User: The target is an OmpA family protein from an unclassified Mesorhizobium, possibly a single domain of it, and the binder is a nanobody.

Target sequence: MVIHFGTGSSTILPKDREVLDQASRAFNEGKPQVMIVAGSADRAGTPAQNLLLSQRRATAVLKALLDRGLPVDRFQVLAKGETELAVPTEEGIAEPENRRVEITWR

Starting nanobody: QVQLQESGGGLVQAGGSLRLSCAASGNTSRIAVMGWYRQAPGKERELVAGISRRGNTNYADSVKGRFTISRDNAKNTVYLQMNSLKPEDTAVYYCAVTLEVDVTDLTPKMYWGQGTQVTVSS

Predicted starting complex, target first:
């Protein structure tokens, strides 16, 4: 499950509510051992800026999941910055696929 | 730190009702979600219901339509109204709270109550 973001943004758009609903259903139905919320940024900014941006993205998504009434004891939150890219790019390259929060579980 | 005190458990016949309460004290301004888990002997602890600060609710499928969660933010208290109880609902019920996440500490924090026994006889 993936939520994408605009450049420099950590705003969750109304269209992303379906992804959050899907995550809630996965939690309730799958009863996962852990759900992982991982924030990422493309390489358009500095590594330090992109780490902070990925932290804000992951936090925004987790807050949205909590606001759905999930008393989550099994969430792990990661901020990847511009590392472990979905689409490898050179430094300084904007890539919409890398501006994301990925929600996975085990 | 948040301390949780459950009450309202007990013994009830199948088809009956119980109302659980859980009052939170301590650093309650950071509480994002209040909720209930349960654990039957020999089983894993499972989510029963949760309620956000805004009042958005989440229920396990096994209790939908029978259980209702509610929250009094002024008293920092969460309630679980349990109707149409079945022997399968027999468990220790735990109150739990999840704190708001801070960008400086991305680890979600939860606090647990001591648990209250609910026994449903056939």
């Amino acid at each position: 499950m993936v939520i994408h973001f605009g450049t420099g943004s950590s705003t969750i758009l109304p269209k992303d509510r379906e992804v959050l609903d899907q995550a809630s259903r996965a939690f309730n139905e799958g009863k996962p051992q852990v759900m992982i919320v991982a924030g990422s940024a493309d390489r358009a900014g500095t590594p330090a800026q992109n780490l902070l941006l990925s932290q804000r993205r992951a936090t925004a998504v987790l807050k949205a999941l909590l606001d759905r009434g999930l008393p989550v004891d099994r969430f792990q939150v990661l901020a990847k910055g511009e590392t472990e890219l979905a689409v490898p790019t050179e430094e300084g390259i904007a890539e919409p696929e890398n501006r994301r929060v990925e929600i996975t579980w085990r | 730190q948040v301390q949780l005190q459950e009450s309202g458990g007990g013994l009830v016949q199948a088809g009956g009702s119980l109302r659980l309460s859980c009052a939170a004290s301590g650093n309650t301004s950071r509480i994002a979600v209040m909720g209930w888990y349960r654990q039957a002997p020999g089983k894993e602890r499972e989510l029963v219901a949760g309620i956000s600060r805004r009042g958005n609710t989440n229920y396990a499928d096994s209790v939908k339509g029978r259980f209702t969660i509610s929250r009094d933010n002024a008293k920092n208290t969460v309630y679980l109204q349990m109707n149409s109880l079945k022997p399968e609902d027999t468990a220790v019920y735990y109150c739990a709270v999840t704190l708001e996440v801070d960008v400086t500490d991305l680890t979600p924090k939860m606090y647990w109550g001591q648990g209250t026994q609910v026994t449903v006889s056939s």

Where does the nanobody sit?

Reply: The site centres on the target loop from G69 to D73, the preceding helix carrying L66 and D67, and the following strand carrying F75 and V77. Target F27 and N28 adjoin it from another helix. All structures and binding effects here are computed predictions rather than measurements. Numbering is sequential along each chain, with no antibody scheme.

User: Compare each candidate with the parent, meaning the best design so far. What does R53S in the nanobody's CDR2 do?

Reply: Predicted binding is improved, and R53S is carried forward. Neither arginine nor serine keeps a contact with the target, but binder A32 now rests against target L66, and binder V103 against target Q55. Removing a long, charged side chain may help the loops settle indirectly.

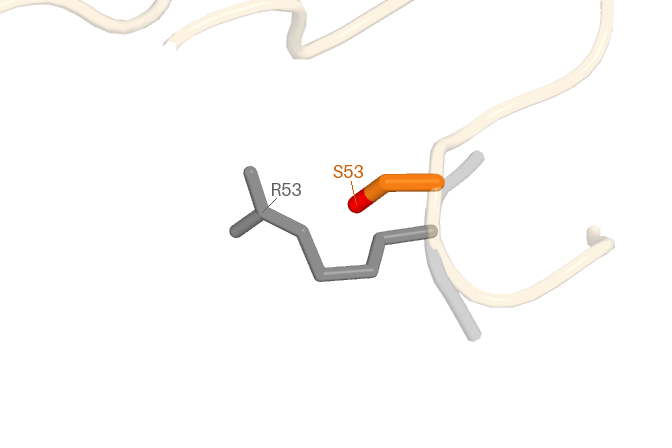
R53S is shown with the old side chain gray and the new one orange; target residues, blue in these close-ups, are too distant to appear here. These views use one predicted model apiece and draw its polar contacts as dashes; the text goes by what most predictions agree on, which may be fewer bonds.

User: What about T107K in CDR3?

Reply: This candidate scores below the parent. Neither side chain engages the target consistently. Nearby, binder P108 trades target F75 for V72, which binder T98 also picks up, so the cost may come from a shift in the loop.

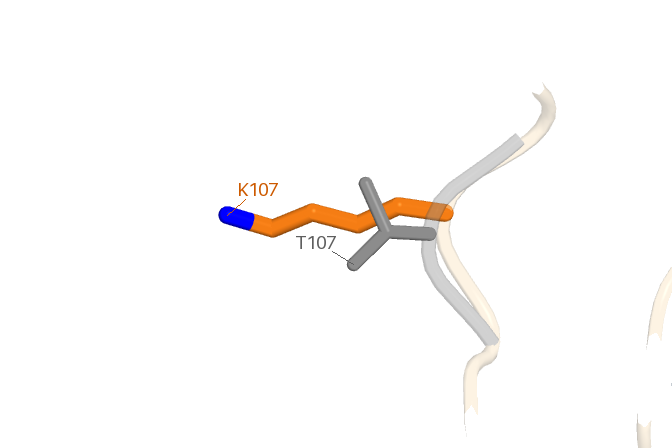
T107K is shown with no target residue near enough to draw.

User: And I51Y in CDR2?

Reply: The predicted effect is negative. Isoleucine only grazes target G69, and tyrosine finds no lasting partner, while binder V103 loses target Q55. The ring seems to add bulk without adding interface.

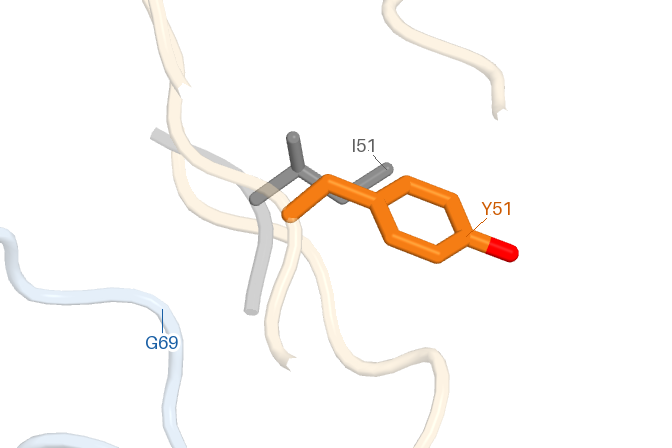
I51Y is shown beside target G69.

User: How does M110Y in CDR3 fare?

Reply: It is expected to enhance affinity, and the parent becomes R53S/M110Y. Methionine lies against target P71, V72 and D73. Tyrosine instead covers D73 and R74 and hydrogen bonds to the D73 backbone. A ring with a polar tip plausibly suits this charged edge of the site. Binder D61 also no longer sits near the like-charged target E29.

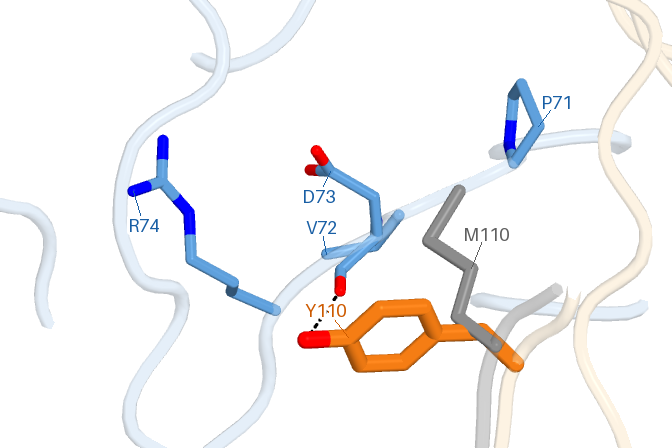
M110Y is shown with target P71, V72, D73 and R74.

User: What happens with L99Y, also in CDR3?

Reply: Predicted binding is reduced. Both side chains merely brush target L66. Binder E46 gains a salt bridge to target K31, but binder S52 loses a hydrogen bond to target D67, and binder D61 again approaches target E29. Those costs may outweigh the gain.

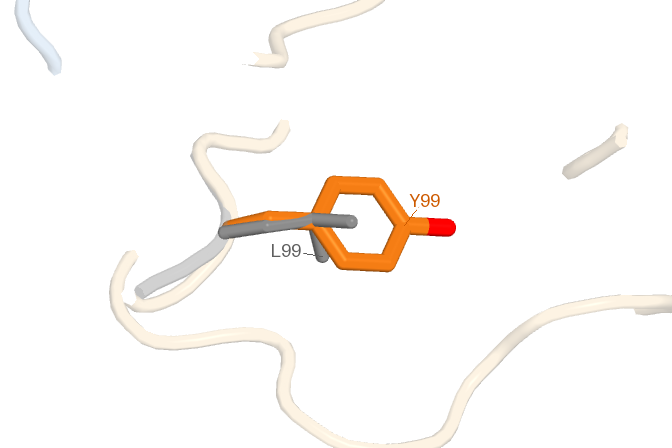
L99Y is shown without any target residue in drawing range.

User: What does G50V in CDR2 do?

Reply: It is predicted to destabilize the complex greatly. Glycine lightly touches target G69 and P71. Valine presses on P71, while binder V33 loses both G69 and P71, and binder Y37 loses its hydrogen bond to the P71 backbone. New contacts elsewhere with target V72 and D73 do not compensate. The added side chain probably wedges the target loop away from its partners.

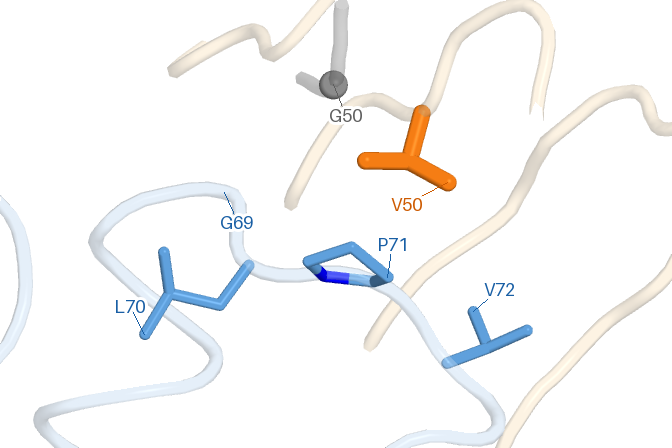
G50V is shown against target G69, L70, P71 and V72.

User: And N58D in CDR2?

Reply: It scores far below the parent. Asparagine hydrogen bonds to target N28 and lies against G69 and L70, whereas the aspartate candidate cannot be placed reliably. Aspartate keeps the shape but replaces a hydrogen bond donor with a negative charge, which may be poorly tolerated beside the loop's backbone oxygens.

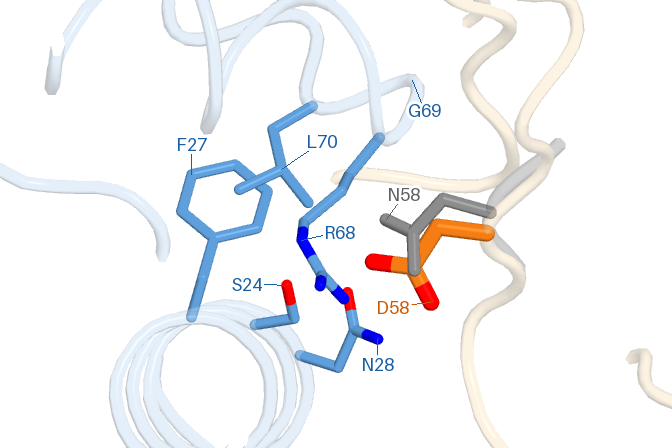
N58D is overlaid on the parent's pose near target F27, N28, G69 and L70.

User: How about Y110T?

Reply: This mutation is expected to reduce affinity, so tyrosine stays. Threonine still touches target D73, but hydrogen bonds to the backbone of V72 instead of D73 and no longer reaches R74. Binder D61 also returns toward target E29. Together with methionine, this suggests that the position rewards both reach and a polar tip.

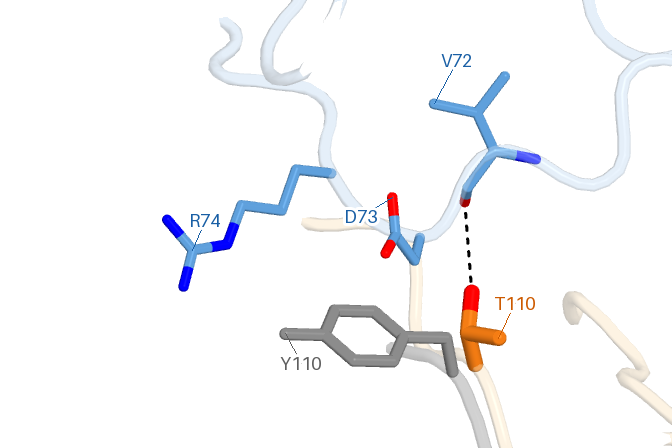
Y110T is shown with target V72, D73 and R74.

User: What is the effect of G50A?

Reply: The predicted effect is strongly negative. Alanine turns glycine's light touch on target P71 into firmer contact, but binder V33 loses target G69, binder N58 loses target L70, and binder S52 gives up a hydrogen bond to target D67. As with valine, the neighbours pay, suggesting that even a methyl group is too much here.

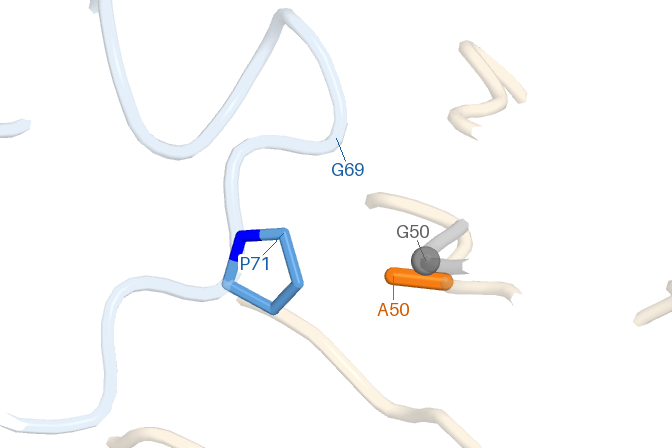
G50A is shown beside target G69 and P71.

User: What about V33M in CDR1?

Reply: Predicted binding is sharply reduced. Valine nestles among target L66, G69, L70 and P71, where the helix turns into the loop. With methionine, no dependable arrangement of the complex emerges. It is also hydrophobic, but may be too long for this space.

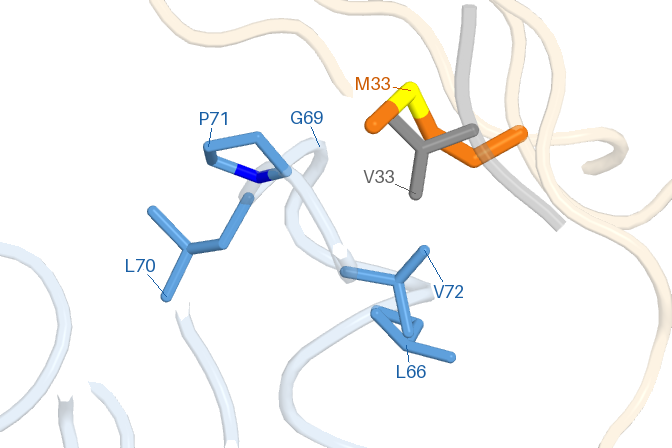
V33M is shown with target L66 and G69 through V72.

User: And S52K in CDR2?

Reply: This candidate scores far below the parent. Serine sits against target D67 and hydrogen bonds to both its backbone and its side chain. Lysine could in principle pair with that acid, yet its modelled complex is uncertain. A short hydroxyl probably fits at this close range where a long cation cannot.

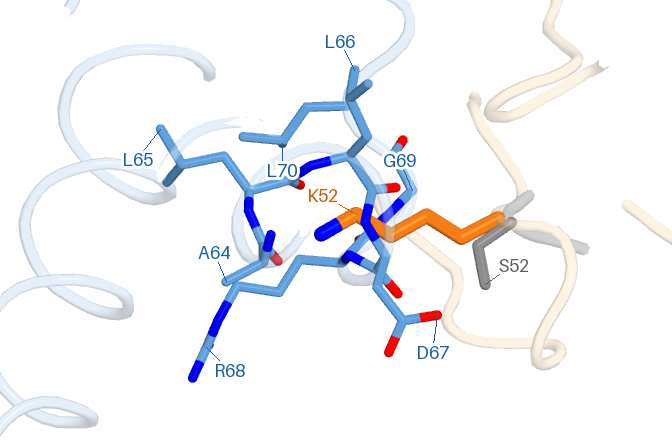
S52K is overlaid on the parent's pose beside target A64 through L70.

User: How does V33T fare?

Reply: It is expected to reduce affinity substantially. Threonine keeps target G69, L70 and P71, but replaces the packing against L66 with a hydrogen bond to its backbone. Elsewhere, binder S52 loses a hydrogen bond to target D67, while binder L106 gains target Q55. Since threonine is about valine's size, hydrophobic character appears to matter as well as fit.

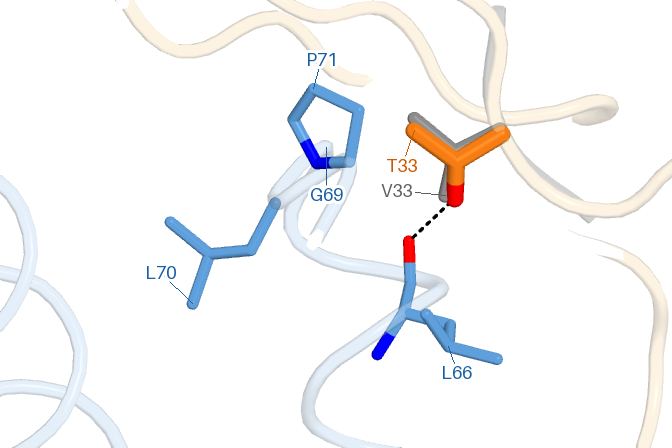
V33T is shown with target L66, G69, L70 and P71.

User: What does N58Y do?

Reply: The predicted effect is negative. Tyrosine preserves the hydrogen bond to target N28 and the contacts with G69 and L70, and it also leans on N28. However, binder Y110 loses target R74. Accommodating the ring may shift the nanobody at a cost across the interface.

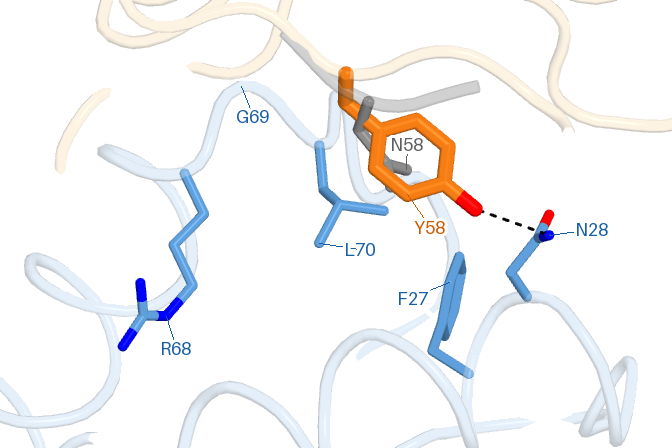
N58Y is shown among target F27, N28, R68, G69 and L70.

User: And V33I?

Reply: It is predicted to destabilize the complex severely. Valine's seat between target L66 and P71 gives way to a model too uncertain to read contacts from. Isoleucine adds just one carbon, so with methionine and threonine it points to a narrow requirement for a small, nonpolar side chain.

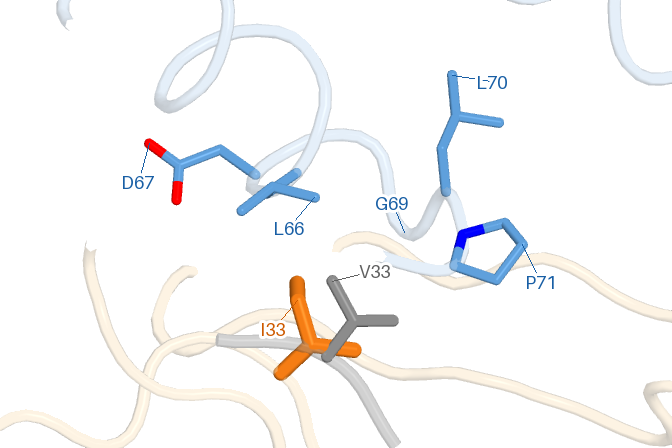
V33I is shown with target L66, D67, G69, L70 and P71.

User: What about L106K in CDR3?

Reply: Predicted binding is reduced. Leucine rests on V77 in the target strand, while lysine makes no persistent contact, and binder S52 loses a hydrogen bond to target D67. The charged side chain probably prefers water to this hydrophobic patch.

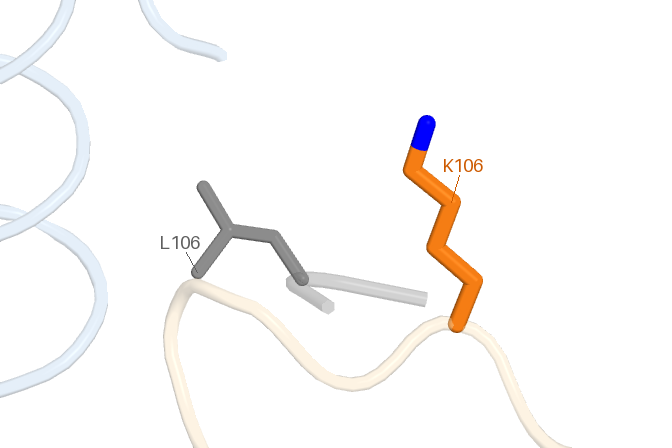
L106K is shown with the parent overlaid on the new pose and no target residue close enough to draw.

User: How does G35D in CDR1 turn out?

Reply: It scores far below the parent. Glycine just skims target P71, and the aspartate candidate has no trustworthy placement. There is probably little room here, and burying a charge beside proline would be costly, though size and charge cannot be separated.

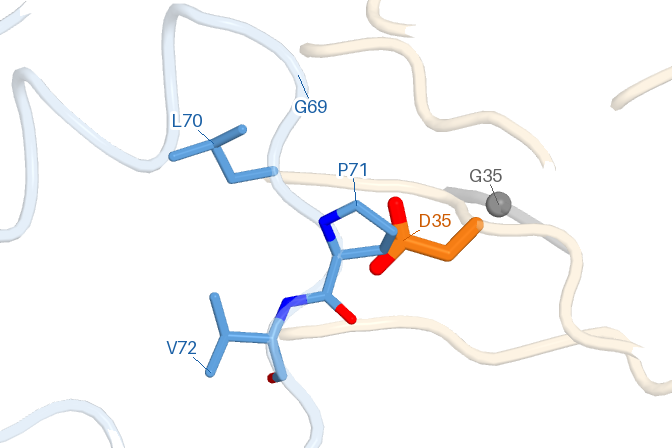
G35D is overlaid on the parent's pose beside target G69 through V72.

User: What happens with T98D in CDR3?

Reply: The predicted effect is large and negative. Threonine contacts target L66 and F75 and hydrogen bonds to the V72 backbone. With aspartate, the binding geometry is unresolved. Threonine's methyl and hydroxyl seem suited to this mostly hydrophobic spot, where a carboxylate would be hard to bury.

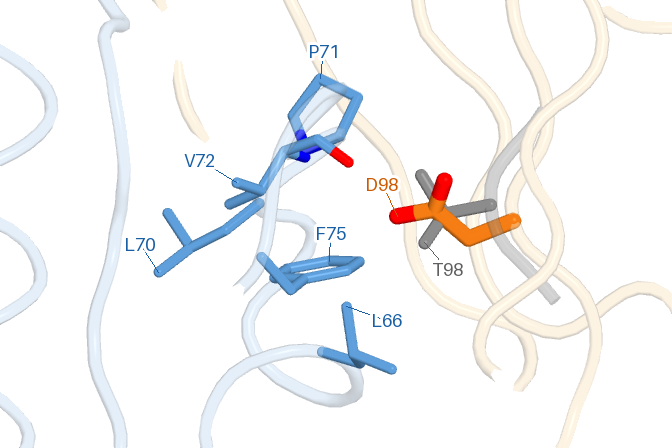
T98D is overlaid on the parent's pose near target L66, V72 and F75.

User: And N58Q?

Reply: It is expected to reduce affinity greatly. Glutamine retains the contacts with target N28, G69 and L70 and adds a hydrogen bond to the R68 backbone, and binder L106 gains target Q55. But binder S52 and Y110 lose hydrogen bonds to target D67 and D73 respectively, and binder T98 loses target F75. The longer amide may satisfy its own partners by displacing others.

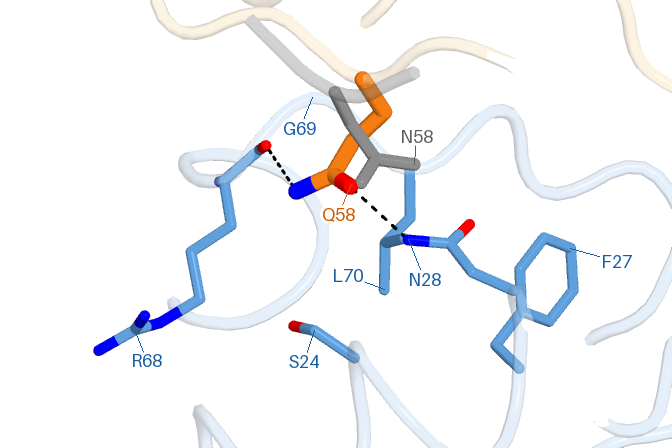
N58Q is shown with target N28, R68, G69 and L70.

User: What does T104H in CDR3 do?

Reply: This candidate scores above the parent, and the mutation is kept. Threonine has no regular target partner, while histidine just reaches target L52 on the helix. So faint a contact does not clearly explain the gain.

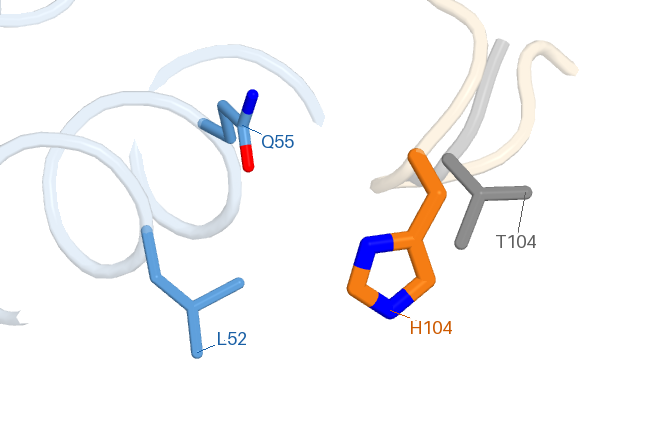
T104H is shown near target L52 and Q55.

User: Which design comes out best overall?

Reply: R53S/T104H/M110Y does. Its predicted binding is greatly improved over the start, and its interface is modelled with confidence.

Final sequence: QVQLQESGGGLVQAGGSLRLSCAASGNTSRIAVMGWYRQAPGKERELVAGISSRGNTNYADSVKGRFTISRDNAKNTVYLQMNSLKPEDTAVYYCAVTLEVDVHDLTPKYYWGQGTQVTVSS

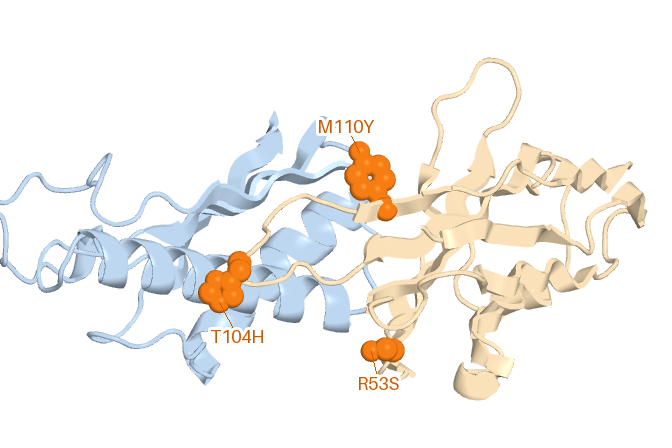
The whole complex is shown with the target pale blue, the binder pale orange, and the R53S, T104H and M110Y side chains as orange spheres.

User: What does this target want from a binder?

Reply: The predictions favor a close fit around target L66 and the loop that follows. On the binder, that means valine at 33, glycine at 35 and 50, and threonine at 98. They also favor short, neutral polar side chains in CDR2, with S52 facing target D67 and N58 facing target N28. Binder R54 and N56 also hold target D67, and framework Y37 and L47 meet target P71, though these positions are untested.

Around that core, the predictions favor hydrophobic L106 against target V77 and tyrosine at 110 against target D73 and R74. Serine at 53 and histidine at 104 help with little or no direct contact, so the rim appears to offer more room for improvement than the centre.

They disfavor added bulk or charge against the target loop, a polar replacement for binder V33, tyrosine at binder 51 or 99, and lysine at binder 52, 106 or 107. A new local contact is a poor trade when it loosens the surrounding grip on target D67 through F75.